Designing a nanobody against a Wzt C-terminal domain

The surface this nanobody covers is a patch of beta strands and adjoining loops, where greasy side chains lie among charged and polar ones. It belongs to a Wzt C-terminal domain-containing protein from unclassified Candidatus Omnitrophota. Every structure here is computed, and every outcome comes from comparing the scores of modelled interfaces, with nothing measured.

Target sequence: MQVNSAILADFVQENHGKLYITGGGIDTLFANAAPVRHPSLGIAFRLTLSPAELGRTHELEILLVNADGGRIATVKAKIQAERPVQSTGWPVSVPLALNFAQIEFPVFGEYQFELMVNNSSINTIPFRVVQAPTVQRPA

Starting nanobody: QVQLQESGGGLVQAGGSLRLSCVASGRLSLTGRVVWFRQAPGKERKFVAAIGIGYRFYAESVKGRFTISRDNAKNTVHLQMNSLKPEDTAVYYCHSTDGETFPSYWGKGTQVTVSS

Folding the sequences together gives this model.
Amino acid sequence: MQVNSAILADFVQENHGKLYITGGGIDTLFANAAPVRHPSLGIAFRLTLSPAELGRTHELEILLVNADGGRIATVKAKIQAERPVQSTGWPVSVPLALNFAQIEFPVFGEYQFELMVNNSSINTIPFRVVQAPTVQRPA
Amino acid sequence: QVQLQESGGGLVQAGGSLRLSCVASGRLSLTGRVVWFRQAPGKERKFVAAIGIGYRFYAESVKGRFTISRDNAKNTVHLQMNSLKPEDTAVYYCHSTDGETFPSYWGKGTQVTVSS
């Protein structure tokens, strides 16, 4: 199973096989003080499955990991993709959209989201949480 | 006017089964992504299961006990809940987005109570 797309955003939504991504491409979160409580963070993936993976149940896990390898949060789920009625040779893919409300970061620093399938890491999205500079708001 | 209506909740003993239904009316189609959530008193709303085009997705906590399915002809999504546990006690909500302008729709919820 492979990841074709992986993005952090302010908000994500899946609708009829399409990913709608608002404020995508996040690699840095700014806050005034730690612990940081971030109001809304979305994660979007598009997963491509091999023919052998269709019709089976797969274990999915999304980990938020700190710089020391500590787990801050985890989401566990099972995924099952159906075989198409007619094989076209085009790879089967599944869009995945998750939103986290009020996510807490204990300290400033480097973090990553890690996507695990059947206990194997298939993608990571690194980002950092940093103290906001003491600058006037841009116009 | 677009409405989602959940049904099939009730009181059941642990180990029992219930089948929830989500029916859409108006212009809302349940042929895209439909999600079941649940909310226990004083807790946040939690993901249970989703059905999309060619895929199904389940929370770990329902470990093959729940099955989501769809009947496009009846514009209906079902949640078959087997081997029910007291921790499954919650209000269950159906949620859908329809493709034209990204409105999201929630049902009123159906109460599921599992007694030990």
């Amino acid at each position: 199973m492979q990841v074709n797309s992986a993005i952090l955003a302010d908000f994500v939504q899946e609708n009829h096989g399409k990913l709608y991504i608002t404020g995508g491409g996040i690699d840095t979160l700014f806050a005034n003080a730690a612990p940081v409580r971030h109001p809304s963070l979305g994660i979007a993936f598009r997963l491509t499955l091999s023919p052998a993976e269709l019709g089976r149940t797969h274990e999915l896990e999304i980990l938020l990991v700190n710089a020391d390898g500590g787990r801050i949060a985890t989401v566990k789920a099972k995924i099952q993709a159906e075989r198409p009625v007619q094989s076209t040779g085009w790879p089967v893919s599944v869009p995945l959209a998750l939103n986290f409300a009020q996510i807490e970061f204990p300290v400033f620093g480097e973090y990553q989201f890690e996507l695990m399938v059947n206990n194997s890491s298939i993608n990571t999205i690194p980002f950092r949480v940093v103290q906001a500079p003491t600058v006037q708001r841009p116009a | 006017q677009v409405q989602l209506q959940e049904s099939g909740g009730g009181l059941v003993q642990a180990g029992g089964s219930l089948r929830l239904s989500c029916v859409a009316s108006g212009r809302l189609s349940l042929t895209g992504r439909v999600v079941w959530f649940r909310q226990a008193p004083g807790k946040e709303r939690k993901f249970v299961a989703a059905i999309g085009i060619g895929y199904r997705f389940y929370a770990e906590s329902v470990k093959g006990r729940f099955t989501i399915s769809r009947d496009n002809a009846k514009n209906t999504v079902h949640l078959q809940m087997n081997s029910l546990k007291p921790e499954d006690t919650a209000v269950y909500y159906c949620h859908s987005t329809d493709g034209e302008t990204f409105p999201s729709y929630w049902g009123k919820g159906t109460q599921v109570t599992v007694s030990s």

Numbering is sequential along each chain, with no antibody scheme. At the start, the binder's CDR2 loop runs along the target from Lys78 to Glu82, while CDR1 reaches the target's Glu14 and CDR3 its Tyr20. Each design swaps residues in the parent, the best nanobody so far, and is compared with it.

What does Y55S do in CDR2? Prediction: the modelled interface deteriorates. The binder's Tyr55 hydrogen-bonds to target Glu14 and rests against Val94 and Pro95. With serine, the complex cannot be placed reliably. Serine keeps a hydroxyl but probably lacks the reach and bulk to use this site.

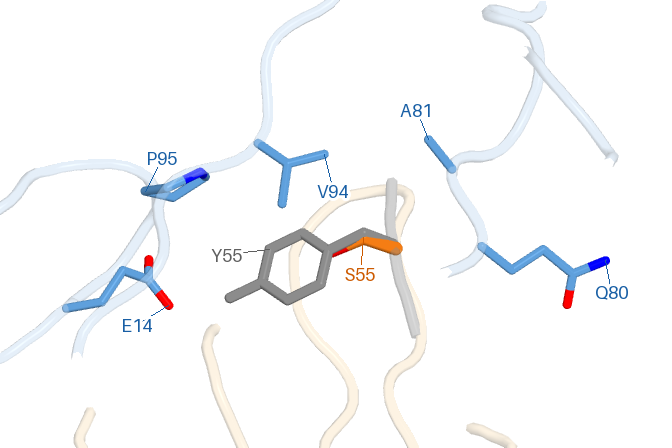
Y55S overlaid on the parent's pose near target Glu14, Val94 and Pro95, with the old side chain gray, the new one orange and target residues blue. Throughout, dashed lines are the polar contacts of just the one model drawn; some don't hold up in repeat predictions, and the text doesn't count them.

How does G54D/D98Y/F102W fare? Prediction: it is a poorer binder, with an uncertain pose. In the parent, Gly54 makes a backbone hydrogen bond with target Glu82, while in CDR3, Asp98 grazes target Asn15 and His16 and Phe102 leans on target Tyr20. Added charge or added bulk could be responsible, and the three swaps cannot be separated.

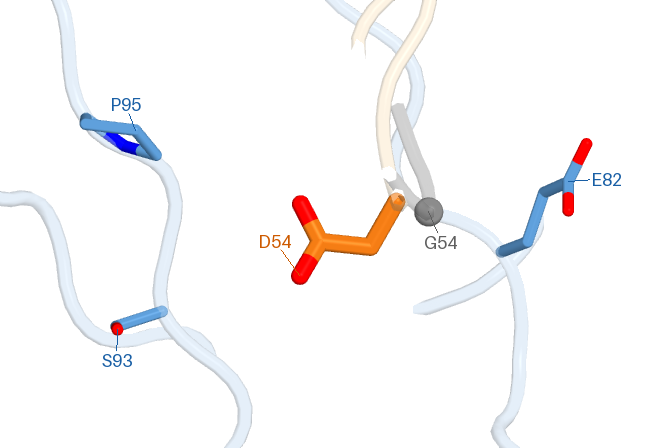
G54D overlaid on the parent's pose beside target Glu82, Ser93 and Pro95.

What about G54N? Prediction: the modelled interface improves, making this the new parent. Asn54 keeps the backbone bond to target Glu82 and adds a hydrogen bond to the backbone of target Ser93, plausibly the source of the gain. Elsewhere, the binder's Arg33, Ile53 and Tyr55 pick up contacts with target Asn15, Gly17 and Glu14, respectively.

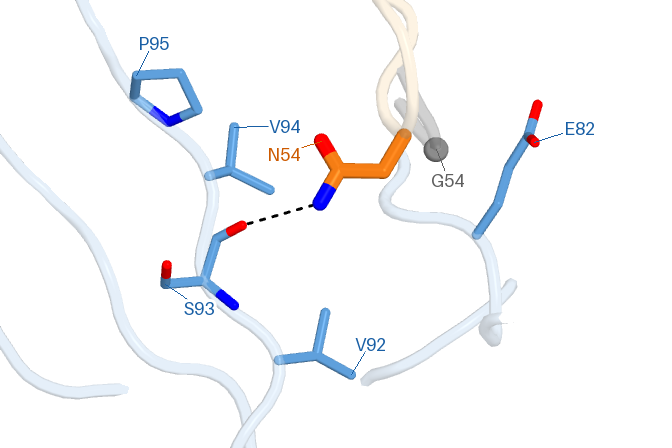
G54N with target Glu82, Ser93 and Pro95.

How does F57L, also in CDR2, compare? Prediction: it is superior by the score and is carried forward. Phe57 lies against target Lys78, Ile79 and Leu96, whereas leucine meets Ala77 and Ile79. The binder's Tyr55 shifts from target Pro95 to Leu96, and its Thr97 loses a hydrogen bond to target Asn15. A smaller hydrophobic side chain may settle more easily against this strand.

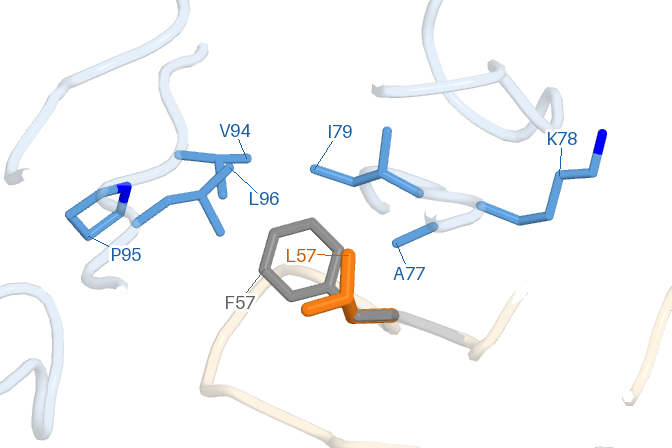
F57L with target Ala77, Lys78, Ile79 and Leu96.

What happens with Y55R? Prediction: the swap is severely damaging. The parent's tyrosine bonds to target Glu14 and covers Val94 and Leu96, while the arginine design has no dependable pose. Arginine could in principle pair with the glutamate, but a flexible, charged side chain is probably a poor cover for those greasy residues.

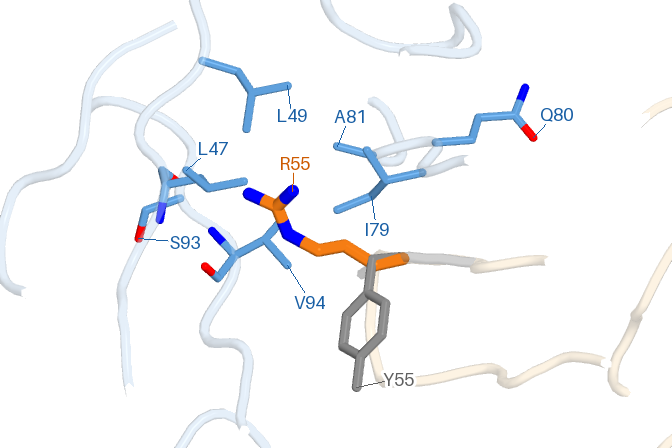
Y55R overlaid on the parent's pose among target Ile79, Ala81 and Val94.

And N54D? Prediction: the modelled interface deteriorates sharply. The backbone bond to target Glu82 survives, but the bond to the backbone of target Ser93 goes. Aspartate has nearly asparagine's shape, yet its side chain cannot donate a hydrogen bond and brings a negative charge close to Glu82. Either difference could explain the drop.

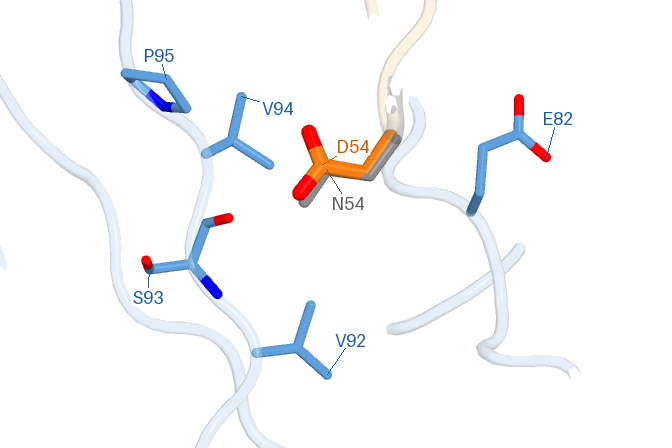
N54D beside target Glu82 and Ser93.

Where does Y55M/F102Q land? Prediction: far below the parent by the score, with an unreliable pose. The design removes two aromatic rings, that of Tyr55 against target Val94 and Leu96, and that of Phe102, which in this parent touches target Gln13. Methionine also cannot reproduce tyrosine's bond to target Glu14. How the cost divides between the swaps is unknown.

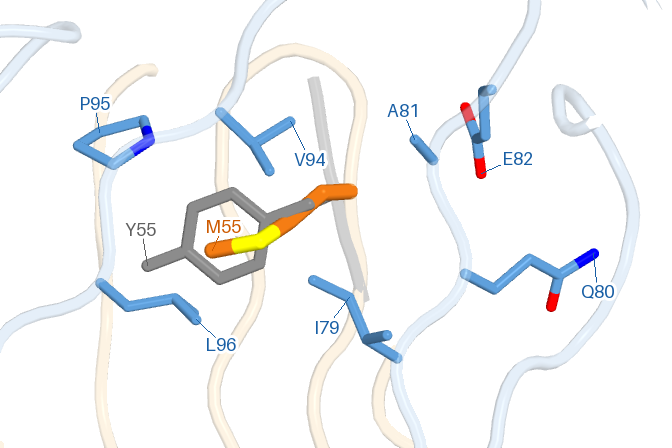
Y55M with target Ile79, Val94, Pro95 and Leu96.

What is the effect of Y55T? Prediction: a much poorer binder, whose placement is doubtful. Threonine offers a hydroxyl and a methyl group, but both stay near the backbone. It is probably too short to span target Glu14, Val94 and Leu96 as tyrosine does.

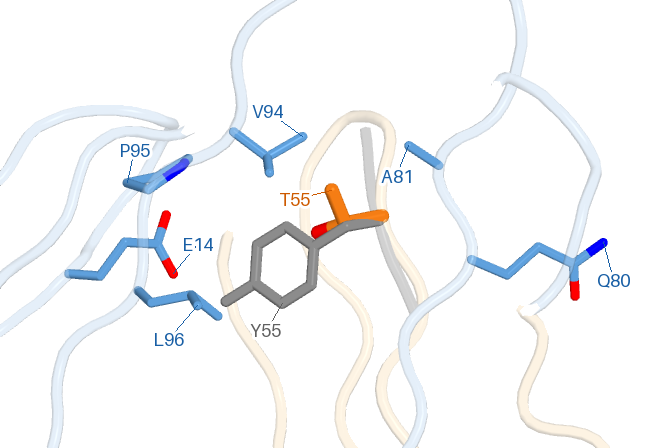
Y55T near target Glu14, Val94 and Leu96.

How does CDR1 respond to R33G? Prediction: the design is inferior by the score. Arg33 has a hydrogen bond involving backbone with target Asn15, and glycine instead bonds backbone to backbone with target Glu14. The binder's Ile53 gains contacts with target Glu14 and Pro95, while Tyr55 loses its bond to Glu14. The contacts give no clear explanation, though removing a positive charge near Glu14 may matter.

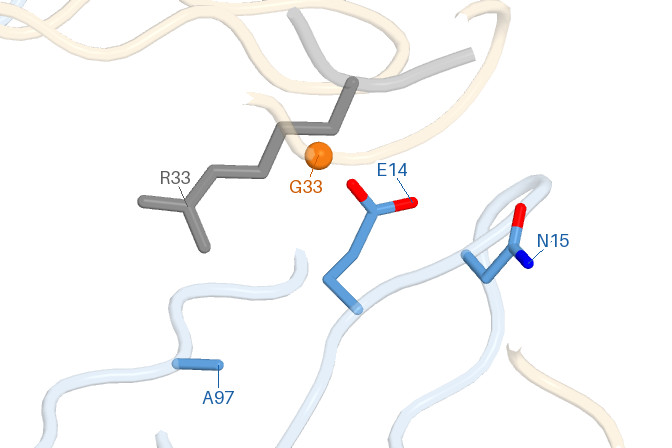
R33G beside target Glu14 and Asn15.

What does L57E bring? Prediction: the swap is heavily damaging and leaves the pose unresolved. Leu57 sits against target Ala77 and Ile79. A carboxylate there would probably have to shed water with only hydrocarbon to meet in return.

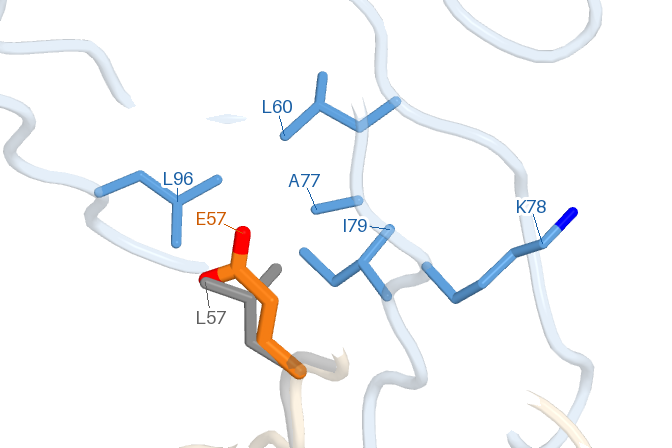
L57E overlaid on the parent's pose near target Ala77, Ile79 and Leu96.

How about S29D/G52M/G99K, one swap in each CDR? Prediction: the combination is advantageous and becomes the parent. Positions 29 and 52 had no lasting target contact, and now Asp29 brushes target His16 and Met52 brushes target Glu14. Gly99 had a backbone hydrogen bond to target Asn15, and Lys99 lays its long side chain against His16.

The binder's Arg33 trades its bond to target Asn15 for a salt bridge with Glu14 and a bond to that residue's backbone. Tyr55 lets go of Glu14 and gains target Ile79, while Leu57 loses target Ala77. The gain may come from this rearrangement, but no single swap can be credited.

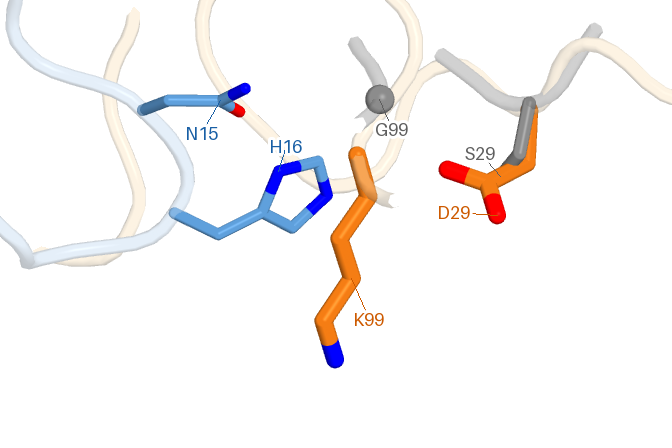
G99K and S29D with target Asn15 and His16.

What does Y58E change in CDR2? Prediction: it is tolerated, scoring about the same, so the parent stays. Both residues make a backbone hydrogen bond with target Lys78, which may explain the tolerance. The binder's Arg56 gains a bond to target Gln80. Against that, its Thr31 loses a bond to target His16, and its Glu60 and Lys63 lose a salt bridge and a contact, respectively, with Lys78.

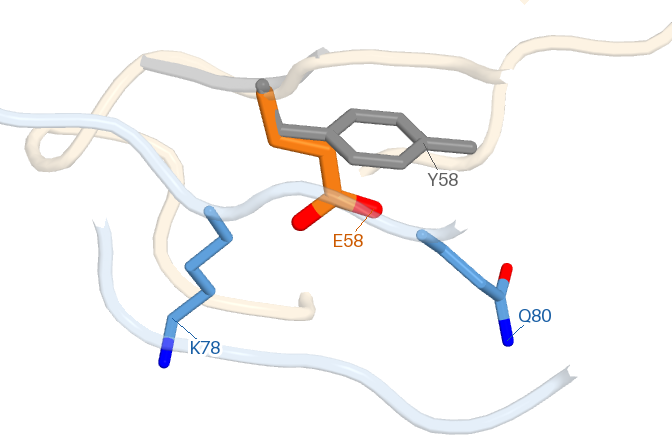
Y58E beside target Lys78 and Gln80.

What comes of R56G/Y58P? Prediction: the modelled interface deteriorates greatly, and no trustworthy pose emerges. Arg56 pairs its backbone with target Gln80 and forms a salt bridge with Glu82, while Tyr58 pairs with target Lys78. Glycine removes the charge and loosens the chain, and proline has no backbone NH to donate. Either could undo the strand pairing.

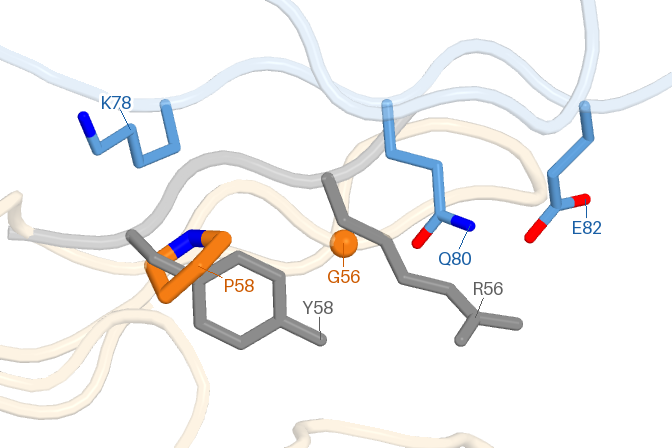
R56G and Y58P overlaid on the parent's pose along target Lys78, Gln80 and Glu82.

How does I53Y/T97S score? Prediction: it is inferior to the parent. In CDR2, Tyr53 keeps isoleucine's contact with target His16 and adds Gly17. In CDR3, Thr97 lightly touches target Gln13, Asn15 and His16, and serine keeps only Gln13. The binder's Arg33 loses both links to target Glu14, and Asp98 loses a bond to target Asn15. Those losses may outweigh the added contact, whichever swap causes them.

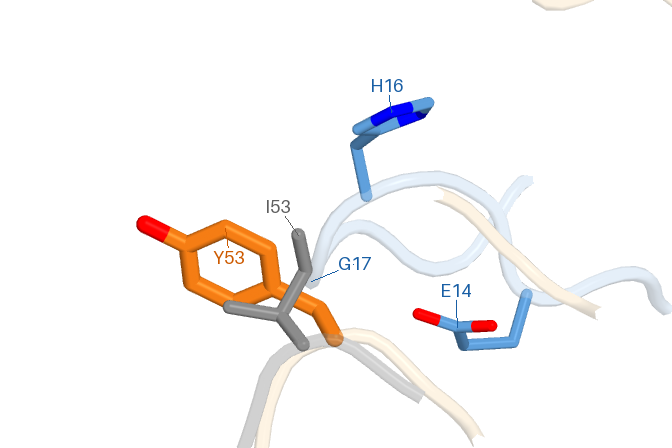
I53Y with target Glu14, His16 and Gly17.

What about D29S/I53V/Y55M? Prediction: a far poorer binder. Ser29 gives up a faint contact with target His16, while Val53 still touches it. The parent's Tyr55 nestles among target Ile79, Ala81, Val94 and Pro95 and bonds to the Pro95 backbone, whereas methionine reaches only Val94 and Leu96. That looks the likeliest cause, consistent with the other Tyr55 swaps, though it is not isolated here.

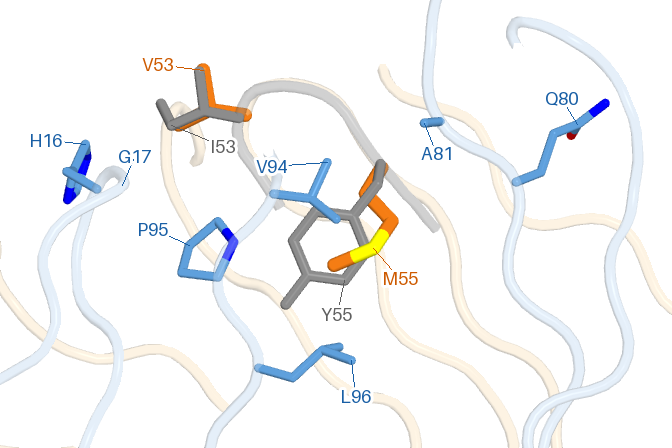
Y55M and I53V with target His16, Val94, Pro95 and Leu96.

How does Y58Q/P103E compare? Prediction: the modelled interface improves, and both swaps are kept. Gln58 preserves the backbone bond with target Lys78 and also rests against that residue. Position 103 in CDR3 has no persistent target contact before or after. The binder's Lys63 loses touch with Lys78, and Asp98 loses its bond to target Asn15. Glutamine's added contact may help, but an indirect effect of Glu103 is also possible.

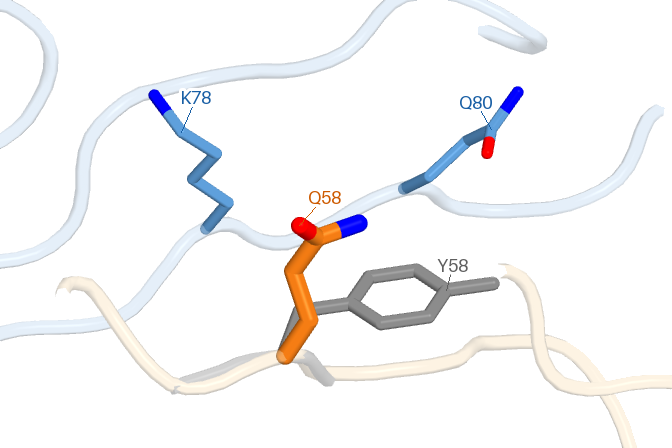
Y58Q beside target Lys78 and Gln80.

The best design overall carries S29D/G52M/G54N/F57L/Y58Q/G99K/P103E. It is a far better predicted binder than the start, and its interface is modelled with confidence.

Final nanobody: QVQLQESGGGLVQAGGSLRLSCVASGRLDLTGRVVWFRQAPGKERKFVAAIMINYRLQAESVKGRFTISRDNAKNTVHLQMNSLKPEDTAVYYCHSTDKETFESYWGKGTQVTVSS

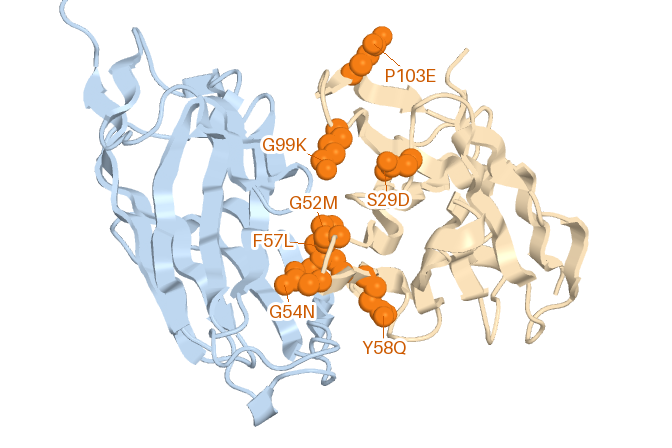
The whole final complex, with the target pale blue, the binder pale orange and side chains that differ from the start as orange spheres.

For this target, the predictions favor a CDR2 whose backbone at 54, 56 and 58 pairs with target Glu82, Gln80 and Lys78. On that scaffold they favor a neutral amide at 54 to reach the target's Ser93 backbone, tyrosine at 55 to fill the patch around target Ile79, Ala81, Val94 and Pro95, and a modest hydrophobic side chain such as leucine at 57. Arg56 supplies a salt bridge to Glu82. Position 58 is more permissive, accepting tyrosine, glutamate or glutamine.

A second set of contacts surrounds target Asn15 and His16, made by the binder's Thr31, Gly32, Ile53, Lys99 and Phe102, although none is tested alone. The predictions also prefer arginine to glycine at binder position 33. They argue against acidic side chains at 54 or 57, against each replacement tried for Tyr55, and against combining glycine at 56 with proline at 58.